# Supplementary Note: Stepwise Substitutions in a Minibinder against a Cupin Domain Protein

## The starting design and how it sits

The target is a cupin domain-containing protein from Actinomycetota; cupins are built around a small β-barrel. The binder is a 65-residue helical minibinder. Structures and binding effects alike were computed with a predictive model, and nothing here was measured.

Target sequence: MERWHLPSIEANGKREPRVLFSRPGCRAVLIDLNAGDELGAHRLHEHAVVEVVSGRLGLGVDGHDVECDAGTLLTFTPGETRSVRALEASRLLLLLAPWPGEGHFRDGEDADPKRMPANAAAPPLAP

Starting binder sequence: SRLREFERAVRPFSERIRNYVIEIFKEYLRSGGKNAKSFFILFFEQMPDYPEELYERLKEFFDSQ

The predicted pose of the binder on its target:
């Protein structure tokens, strides 16, 4: 069992965003945004679950924004286009599943890197 | 071009790594290509395993822009 306490992970400008873990089946990424930071519309190959850990965001789908604050949980289906705008300093947890999603890696290249890890930038809490 | 410069920056890495990270850079350009944070969000959302030297090289690339 591994655990993180997301609000208490220190902000770290050295590596941002940070992969918490990446395994076959699931990847978790912690994203810190300054007020005014934006991500243009883009899409992913996985189901995405986003939790707003702190702050306040505008999340855009097809020209409509939804304002979300701490404690909000959102889901996106594969291929759904979305954009993000931080209305104040914010922290998001992004979960991607399954990891990798279908079609994520190029055909014939394979597929493989089955695994991981990436460079985890925020290790779990000690037991 | 920005893409050609990026391709030169990642040339020392394996073909597998170059193929993935160049596609991520292309997506970054299509979404506006404004700042390094937006690239690294795409990178950490999408990139499989990679050597730490790649991350360091990418930081250098964006710091020089």

The binder's third helix supplied most of the modelled interface. Its Ile41 lay against target Pro17, Ile31 and Leu39, and Phe44 against Pro17 and Val19. Lys37 formed a salt bridge with target Asp37, and Glu45 hydrogen-bonded to target His42. On helix 2, Tyr20 covered target Phe105 and Glu23 paired with target Arg106. In the loop after helix 3, Pro48 met target Phe105 and Pro113, while Tyr50 reached target Asn119. Each step below made one or two substitutions in the best design so far, called the baseline.

## Pro48 to Lys with Asp49 to Leu

The first step changed two neighbouring loop residues, Pro48 to Lys and Asp49 to Leu. Together they were predicted to diminish binding, and the baseline stayed as it was. Pro48 had rested on target Phe105 and Pro113, while Asp49 made only slight contact around target Arg115 to Ala118. The model gave no reliable placement for the pair, so their new contacts are unknown. One possible reason is that lysine put a charge where a compact nonpolar residue had been, but the two effects cannot be separated.

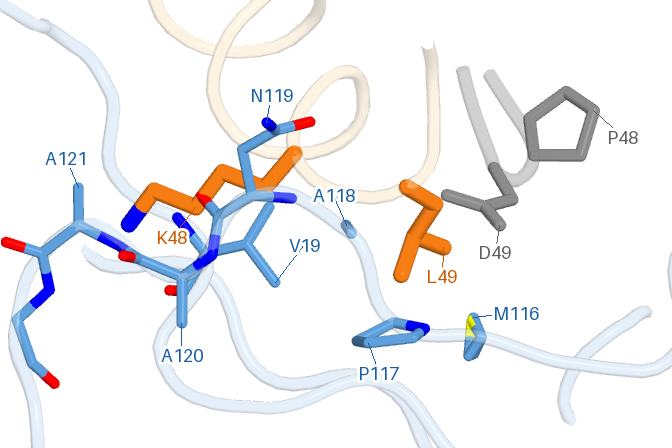
Pro48 to Lys and Asp49 to Leu laid onto the earlier pose, near target Pro117 and Asn119, with the old side chains gray, the new ones orange and the target blue. Throughout, dashed lines are the polar contacts of just the one model drawn; some don't hold up in repeat predictions, and the text doesn't count them.

## Tyr50 to Asn

Next, Tyr50 in the same loop became Asn. This substitution, too, was predicted to diminish binding, and it was not kept. The tyrosine had both hydrogen-bonded to target Asn119 and lain against it. No trustworthy position emerged for the asparagine; its smaller, non-aromatic side chain probably offers less surface to that neighbour.

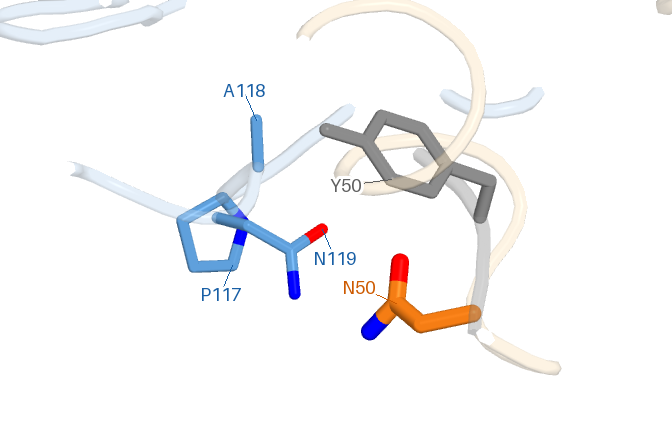
Tyr50 to Asn laid onto the earlier pose, with target Pro117, Ala118 and Asn119.

## Ser38 to Arg

Ser38, on helix 3, was replaced by Arg. The effect was again predicted to be unfavourable, so serine remained in the baseline. Ser38 had made only light contact with target Leu39, leaving little to lose. The arginine could not be placed with confidence, but a long charged side chain may be a poor match for a leucine.

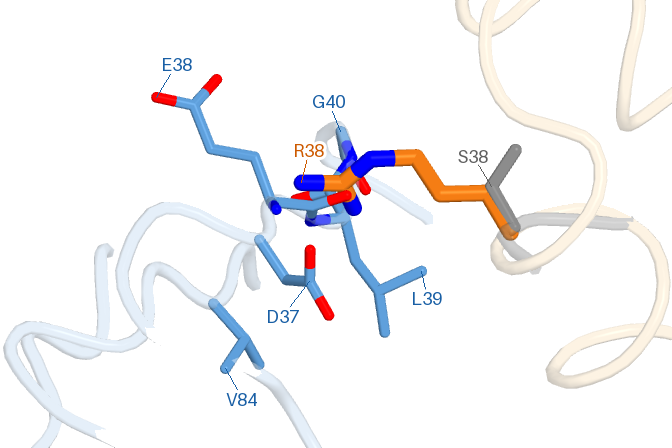
Ser38 to Arg laid onto the earlier pose, beside target Glu38, Leu39 and Gly40.

## Lys37 to Gly

One residue earlier on helix 3, Lys37 became Gly. The substitution was predicted to be tolerated, with binding about level, and the baseline was left unchanged. Lysine's salt bridge with target Asp37 and its side-chain hydrogen bond to the backbone of target Asp32 both disappeared, leaving glycine a faint contact with Pro17. Elsewhere, binder Leu42 gained contact with target Leu39, Phe44 with Val29 and Tyr55 with Ala120. These added contacts may have offset the lost charge pairing.

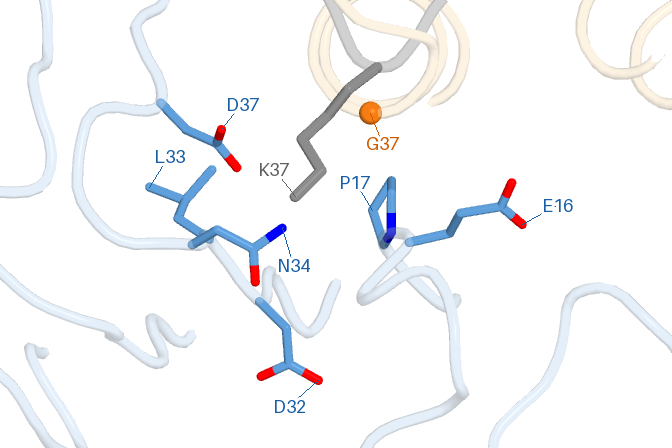
Lys37 to Gly, with target Asp32 and Asp37 among the residues drawn.

## Ile41 to Val with Phe44 to Gln

Two substitutions on helix 3 came together here, Ile41 to Val and Phe44 to Gln. The pair was predicted to boost binding by a large margin, and both were carried forward. Val41 kept all of isoleucine's contacts, with target Pro17, Ile31 and Leu39. Gln44 still touched Pro17 and Val19 and kept its backbone hydrogen bond to Arg27, while its side chain added hydrogen bonds to the backbone of target Arg15 and Pro17. The side chains of Ser38 and Tyr55 also gained hydrogen bonds, to the backbone of target Glu38 and Glu16. Glutamine's polar side chain, able to hydrogen-bond where phenylalanine cannot, may have helped, although the step does not isolate it.

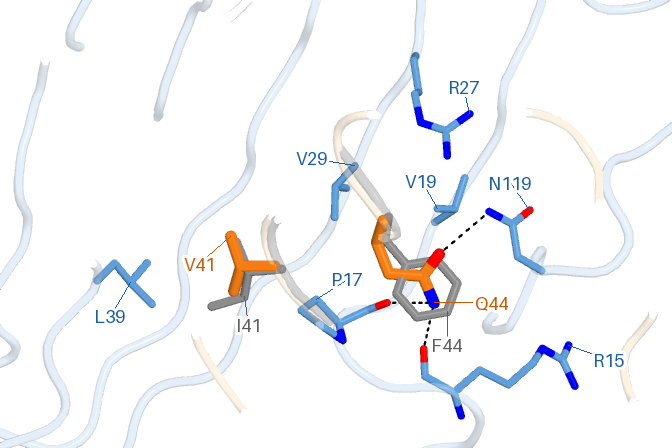
Ile41 to Val and Phe44 to Gln, facing target Arg15, Pro17, Val19 and Leu39.

## Asp49 to Gly with Tyr55 to Ala

This step trimmed two side chains: Asp49 to Gly in the loop and Tyr55 to Ala on helix 4. The combination was predicted to be severely damaging, and neither change was retained. Asp49 had rested on target Pro117. Tyr55 had lain against target Arg15, and its side chain had hydrogen-bonded to the backbone of Glu16. Neither replacement was placed reliably. Alanine cannot supply tyrosine's ring or hydroxyl, which may account for part of the loss; the share due to Gly49 is unknown.

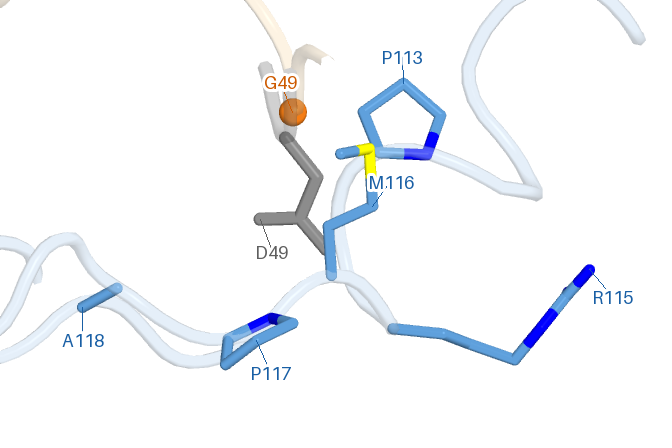
Asp49 to Gly, near target Arg115, Pro117 and Ala118.

## Ser38 to Pro

Position 38 was revisited with Ser38 to Pro. Predicted binding was essentially unchanged: the substitution was tolerated but not adopted. Serine's side-chain hydrogen bond to the backbone of target Glu38 was lost, and proline lay against target Leu39 instead. A nonpolar contact may have roughly made up for the polar one.

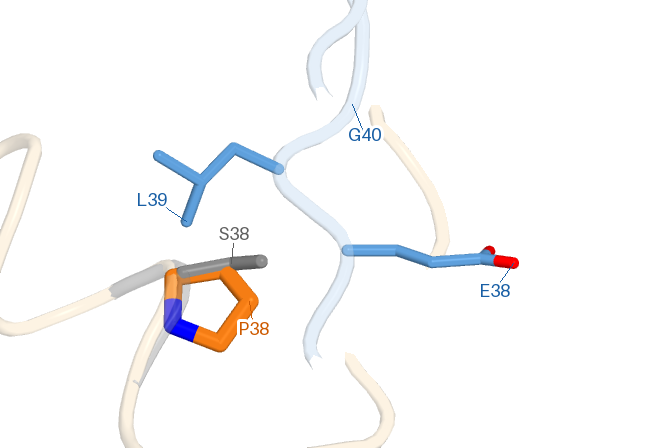
Ser38 to Pro, with target Glu38, Leu39 and Gly40.

## Gln46 to Asn with Asp49 to Glu

Gln46, at the end of helix 3, became Asn, and Asp49 in the loop became Glu. Together these were predicted to be advantageous, and both entered the baseline. Asn46 reproduced glutamine's contacts, a backbone hydrogen bond to target His104 and packing against the same residue. Glu49 stayed against target Pro117 and gained a backbone-to-backbone hydrogen bond with it. Glutamate keeps aspartate's negative charge on a longer side chain, but these modest contact changes do not show which substitution mattered.

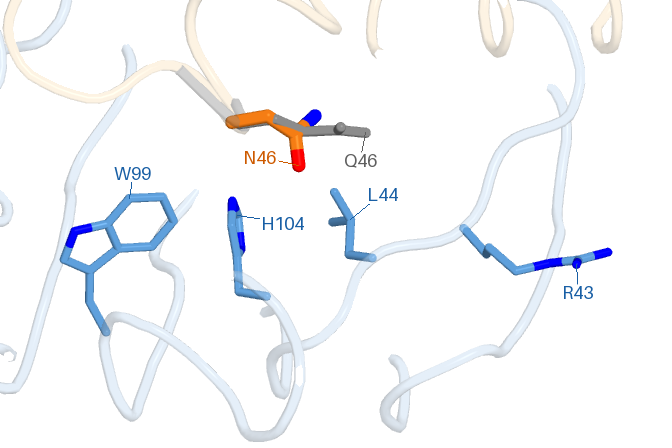
Gln46 to Asn, beside target Trp99 and His104.

## Gln44 to Ile with Glu45 to Lys

Adjacent helix 3 residues changed next, Gln44 to Ile and Glu45 to Lys. Binding was predicted to fall sharply, and the baseline was kept. Gln44 had held the backbone of target Arg15 and Pro17 through its side chain; Glu45 had hydrogen-bonded to target His42 and lain against His42, Leu44 and Leu94. The model could not settle either new residue. Reversing the charge at position 45 is a plausible contributor, though the pair was not split.

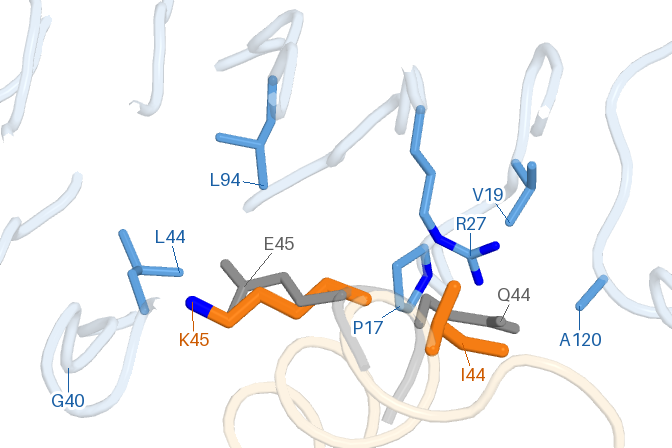
Gln44 to Ile and Glu45 to Lys, around target Pro17, Val19 and Leu44.

## Ser31 to Phe

On helix 2, Ser31 was exchanged for Phe. This single substitution was predicted to be highly damaging and was dropped. Serine had sat against target Gly40, whereas phenylalanine spread over Ala41, His42 and Arg43. Ser38 gained a side-chain hydrogen bond to the backbone of Gly40, while Glu45 lost its packing against His42. The contacts do not explain so large a drop; the ring's bulk may simply suit this spot poorly.

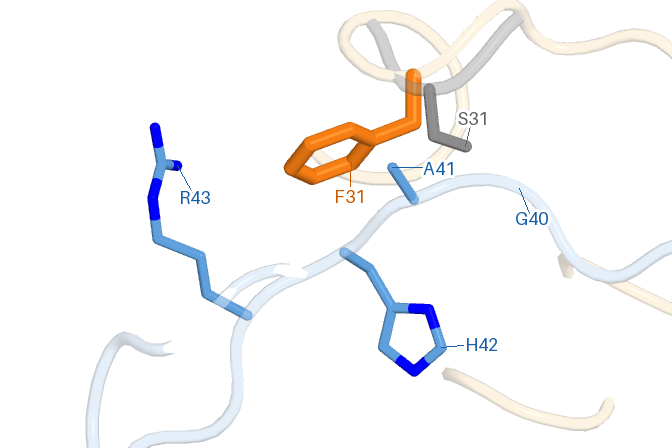
Ser31 to Phe, with target Gly40, Ala41, His42 and Arg43.

## Tyr20 to Lys with Gln44 to Leu

Tyr20 on helix 2 became Lys while Gln44 on helix 3 became Leu. The pair was predicted to be tolerated, with no clear gain, so the baseline stood. Lys20 lost tyrosine's contact with target Phe105. Leu44 gave up glutamine's side-chain hydrogen bonds but kept Pro17, Val19 and the backbone bond to Arg27, and added Val29. The binder also shifted: Glu27 and Ala36 gained contacts with the target, while Lys37, Val41 and Glu45 each lost one. Leucine's extra nonpolar contact may have balanced some of the losses.

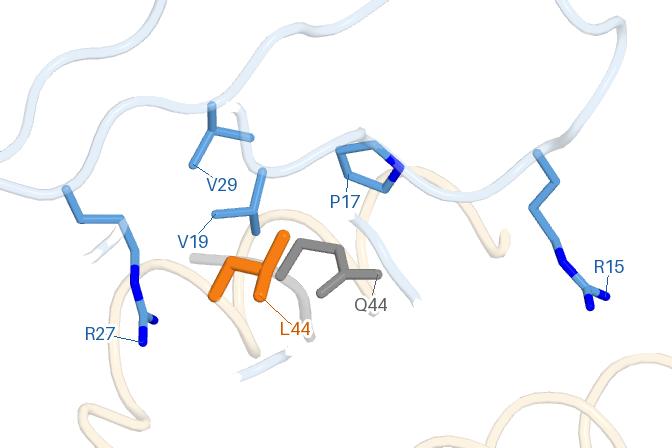
Gln44 to Leu, with target Arg15, Pro17, Val19 and Val29.

## Pro48 to Ala

Pro48 was then changed on its own, to Ala. The result was predicted to diminish binding, and proline stayed. Proline had covered target Phe105; alanine touched Trp99 instead, the binder shifted, and Tyr50 lost its backbone hydrogen bond to target Asn119. Alanine's smaller nonpolar surface probably fills this site less well.

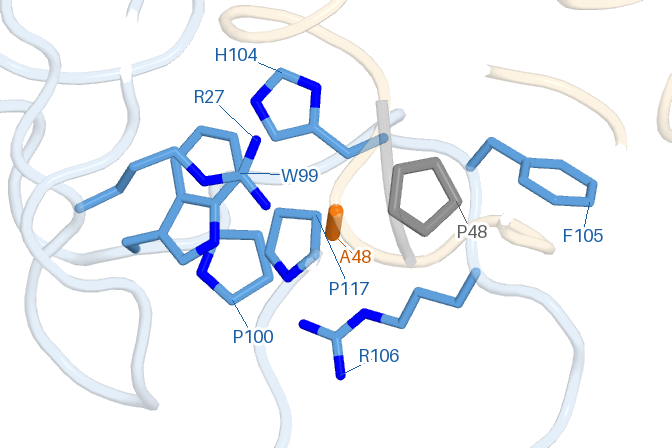
Pro48 to Ala, near target Trp99, Phe105 and Arg106.

## Ser38 to Phe

Ser38 was next replaced by Phe. Here the substitution was predicted to boost binding, and Phe38 joined the baseline. Serine had touched only target Leu39, while phenylalanine covered Leu39, Gly40 and His42. As the pose shifted, Ser31 gained a side-chain hydrogen bond to the backbone of target Ala41, Asn35 one to Asp37, and Lys37 a contact with Arg15. Gln44 lost its side-chain bonds to Arg15 and Pro17. The larger aromatic surface probably outweighed that loss.

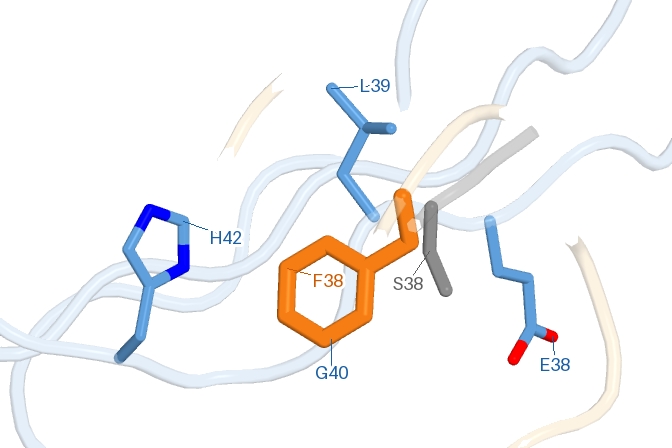
Ser38 to Phe, spread over target Leu39, Gly40 and His42.

## Glu27 to Asp with Ala36 to Ile

Glu27 on helix 2 became Asp, and Ala36 at the start of helix 3 became Ile. Jointly they were predicted to be strongly damaging, and the baseline did not change. Both sites were marginal: Glu27 had grazed target His42 and Arg43, a contact aspartate lost, and Ile36 met Arg15 as lightly as alanine had. The larger differences lay elsewhere. Asn46 lost its packing against His104, and Met47 and Pro48 lost their backbone hydrogen bonds to Arg27, although Gln44 regained Pro17. Why these substitutions would disturb that region is not clear from the contacts.

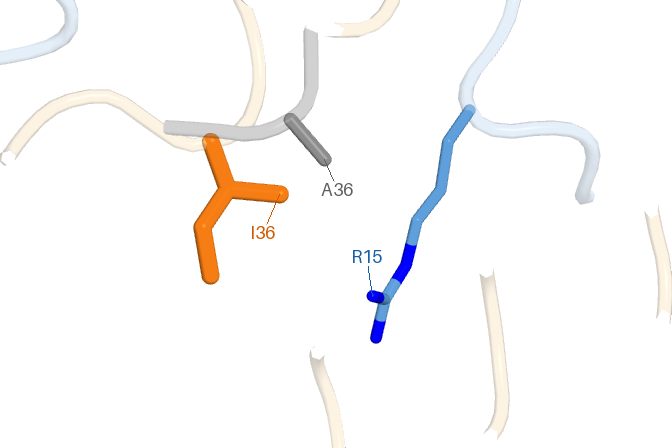
Ala36 to Ile, beside target Arg15.

## Phe40 to Leu with Glu53 to Lys

Phe40 on helix 3 became Leu, and Glu53 on helix 4 became Lys. A large loss of binding was predicted, and neither was accepted. Leu40 kept target Glu16 and Pro17 but not Arg15. Lys53 lost glutamate's salt bridge with target Arg115. New contacts with target Glu109, from Arg16 and Tyr20, did not compensate. Lysine shares arginine's positive charge, which may explain part of the loss; leucine's share is unresolved.

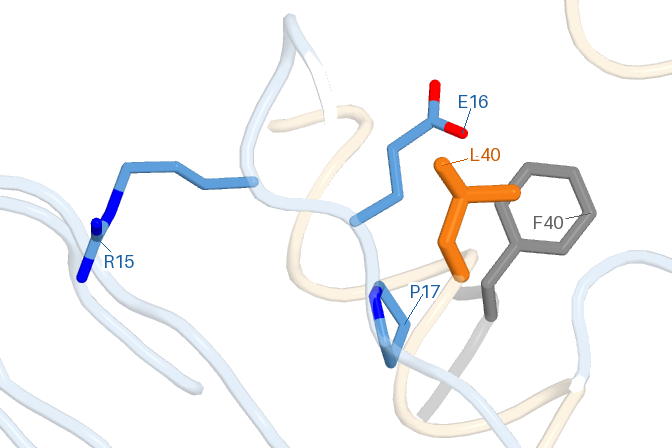
Phe40 to Leu, against target Arg15, Glu16 and Pro17.

## Glu45 to Asp with Glu53 to Lys

Glu45 on helix 3 became Asp, again alongside Glu53 to Lys. This pair was likewise predicted to be very damaging, and the baseline was retained. Glu45 had bonded to target His42, lain against His42, Leu44 and Leu94, and made a backbone hydrogen bond to His104; Glu53 had paired with Arg115. Neither new side chain was placed dependably. Loss of the favourable charge pairing at Arg115 is again a likely factor, while the effect of shortening Glu45 remains open.

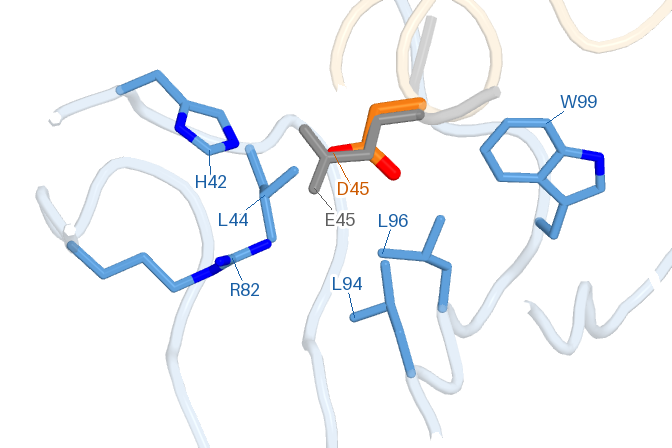
Glu45 to Asp laid onto the earlier pose, near target His42, Leu44 and Leu94.

## The overall best design

The best design carries five substitutions: Ser38 to Phe, Ile41 to Val, Phe44 to Gln, Gln46 to Asn and Asp49 to Glu. It is predicted to bind far better than the starting design.

Best binder sequence: SRLREFERAVRPFSERIRNYVIEIFKEYLRSGGKNAKFFFVLFQENMPEYPEELYERLKEFFDSQ

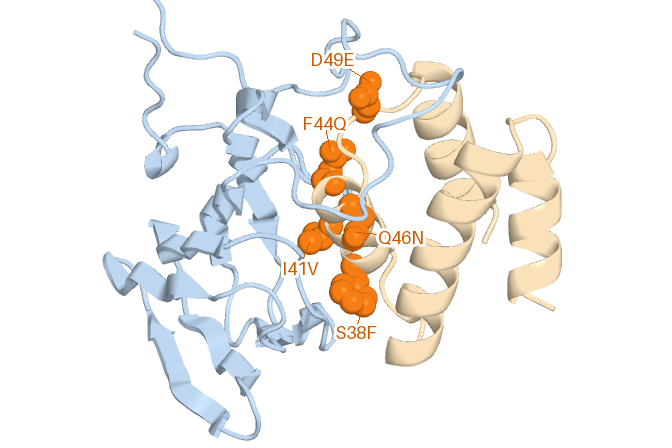
The whole modelled complex, with the target pale blue, the binder pale orange and the side chains that differ from the start shown as orange spheres.

## What this target wants from a binder

The predictions favor a third helix with a mostly nonpolar face. Position 38 favors a broad aromatic over target Leu39, Gly40 and His42: Phe helped, Pro was neutral and Arg hurt. Val41 fits against Pro17, Ile31 and Leu39, and Phe40 covers Arg15, Glu16 and Pro17, though its own importance was never isolated. Position 44 appears flexible, since Gln arrived with a large gain and Leu was tolerated, each alongside another change.

Around this face, the predictions favor acidic side chains near the target's basic residues: Glu45 at His42 and Glu53 at Arg115. Both lysine swaps at these sites came in strongly damaging pairs, so the case is suggestive rather than proven. Lys37 pairs with target Asp37, yet glycine was tolerated there.

In the loop, proline is favored at position 48, where both Ala alone and Lys in a pair did worse. Glu49 is a reasonable choice, and Tyr50 and Tyr55 seem worth keeping, with the evidence for Tyr55 coming only from a pair. The clearest thing to avoid is bulk at Ser31, where phenylalanine alone was predicted to be highly damaging.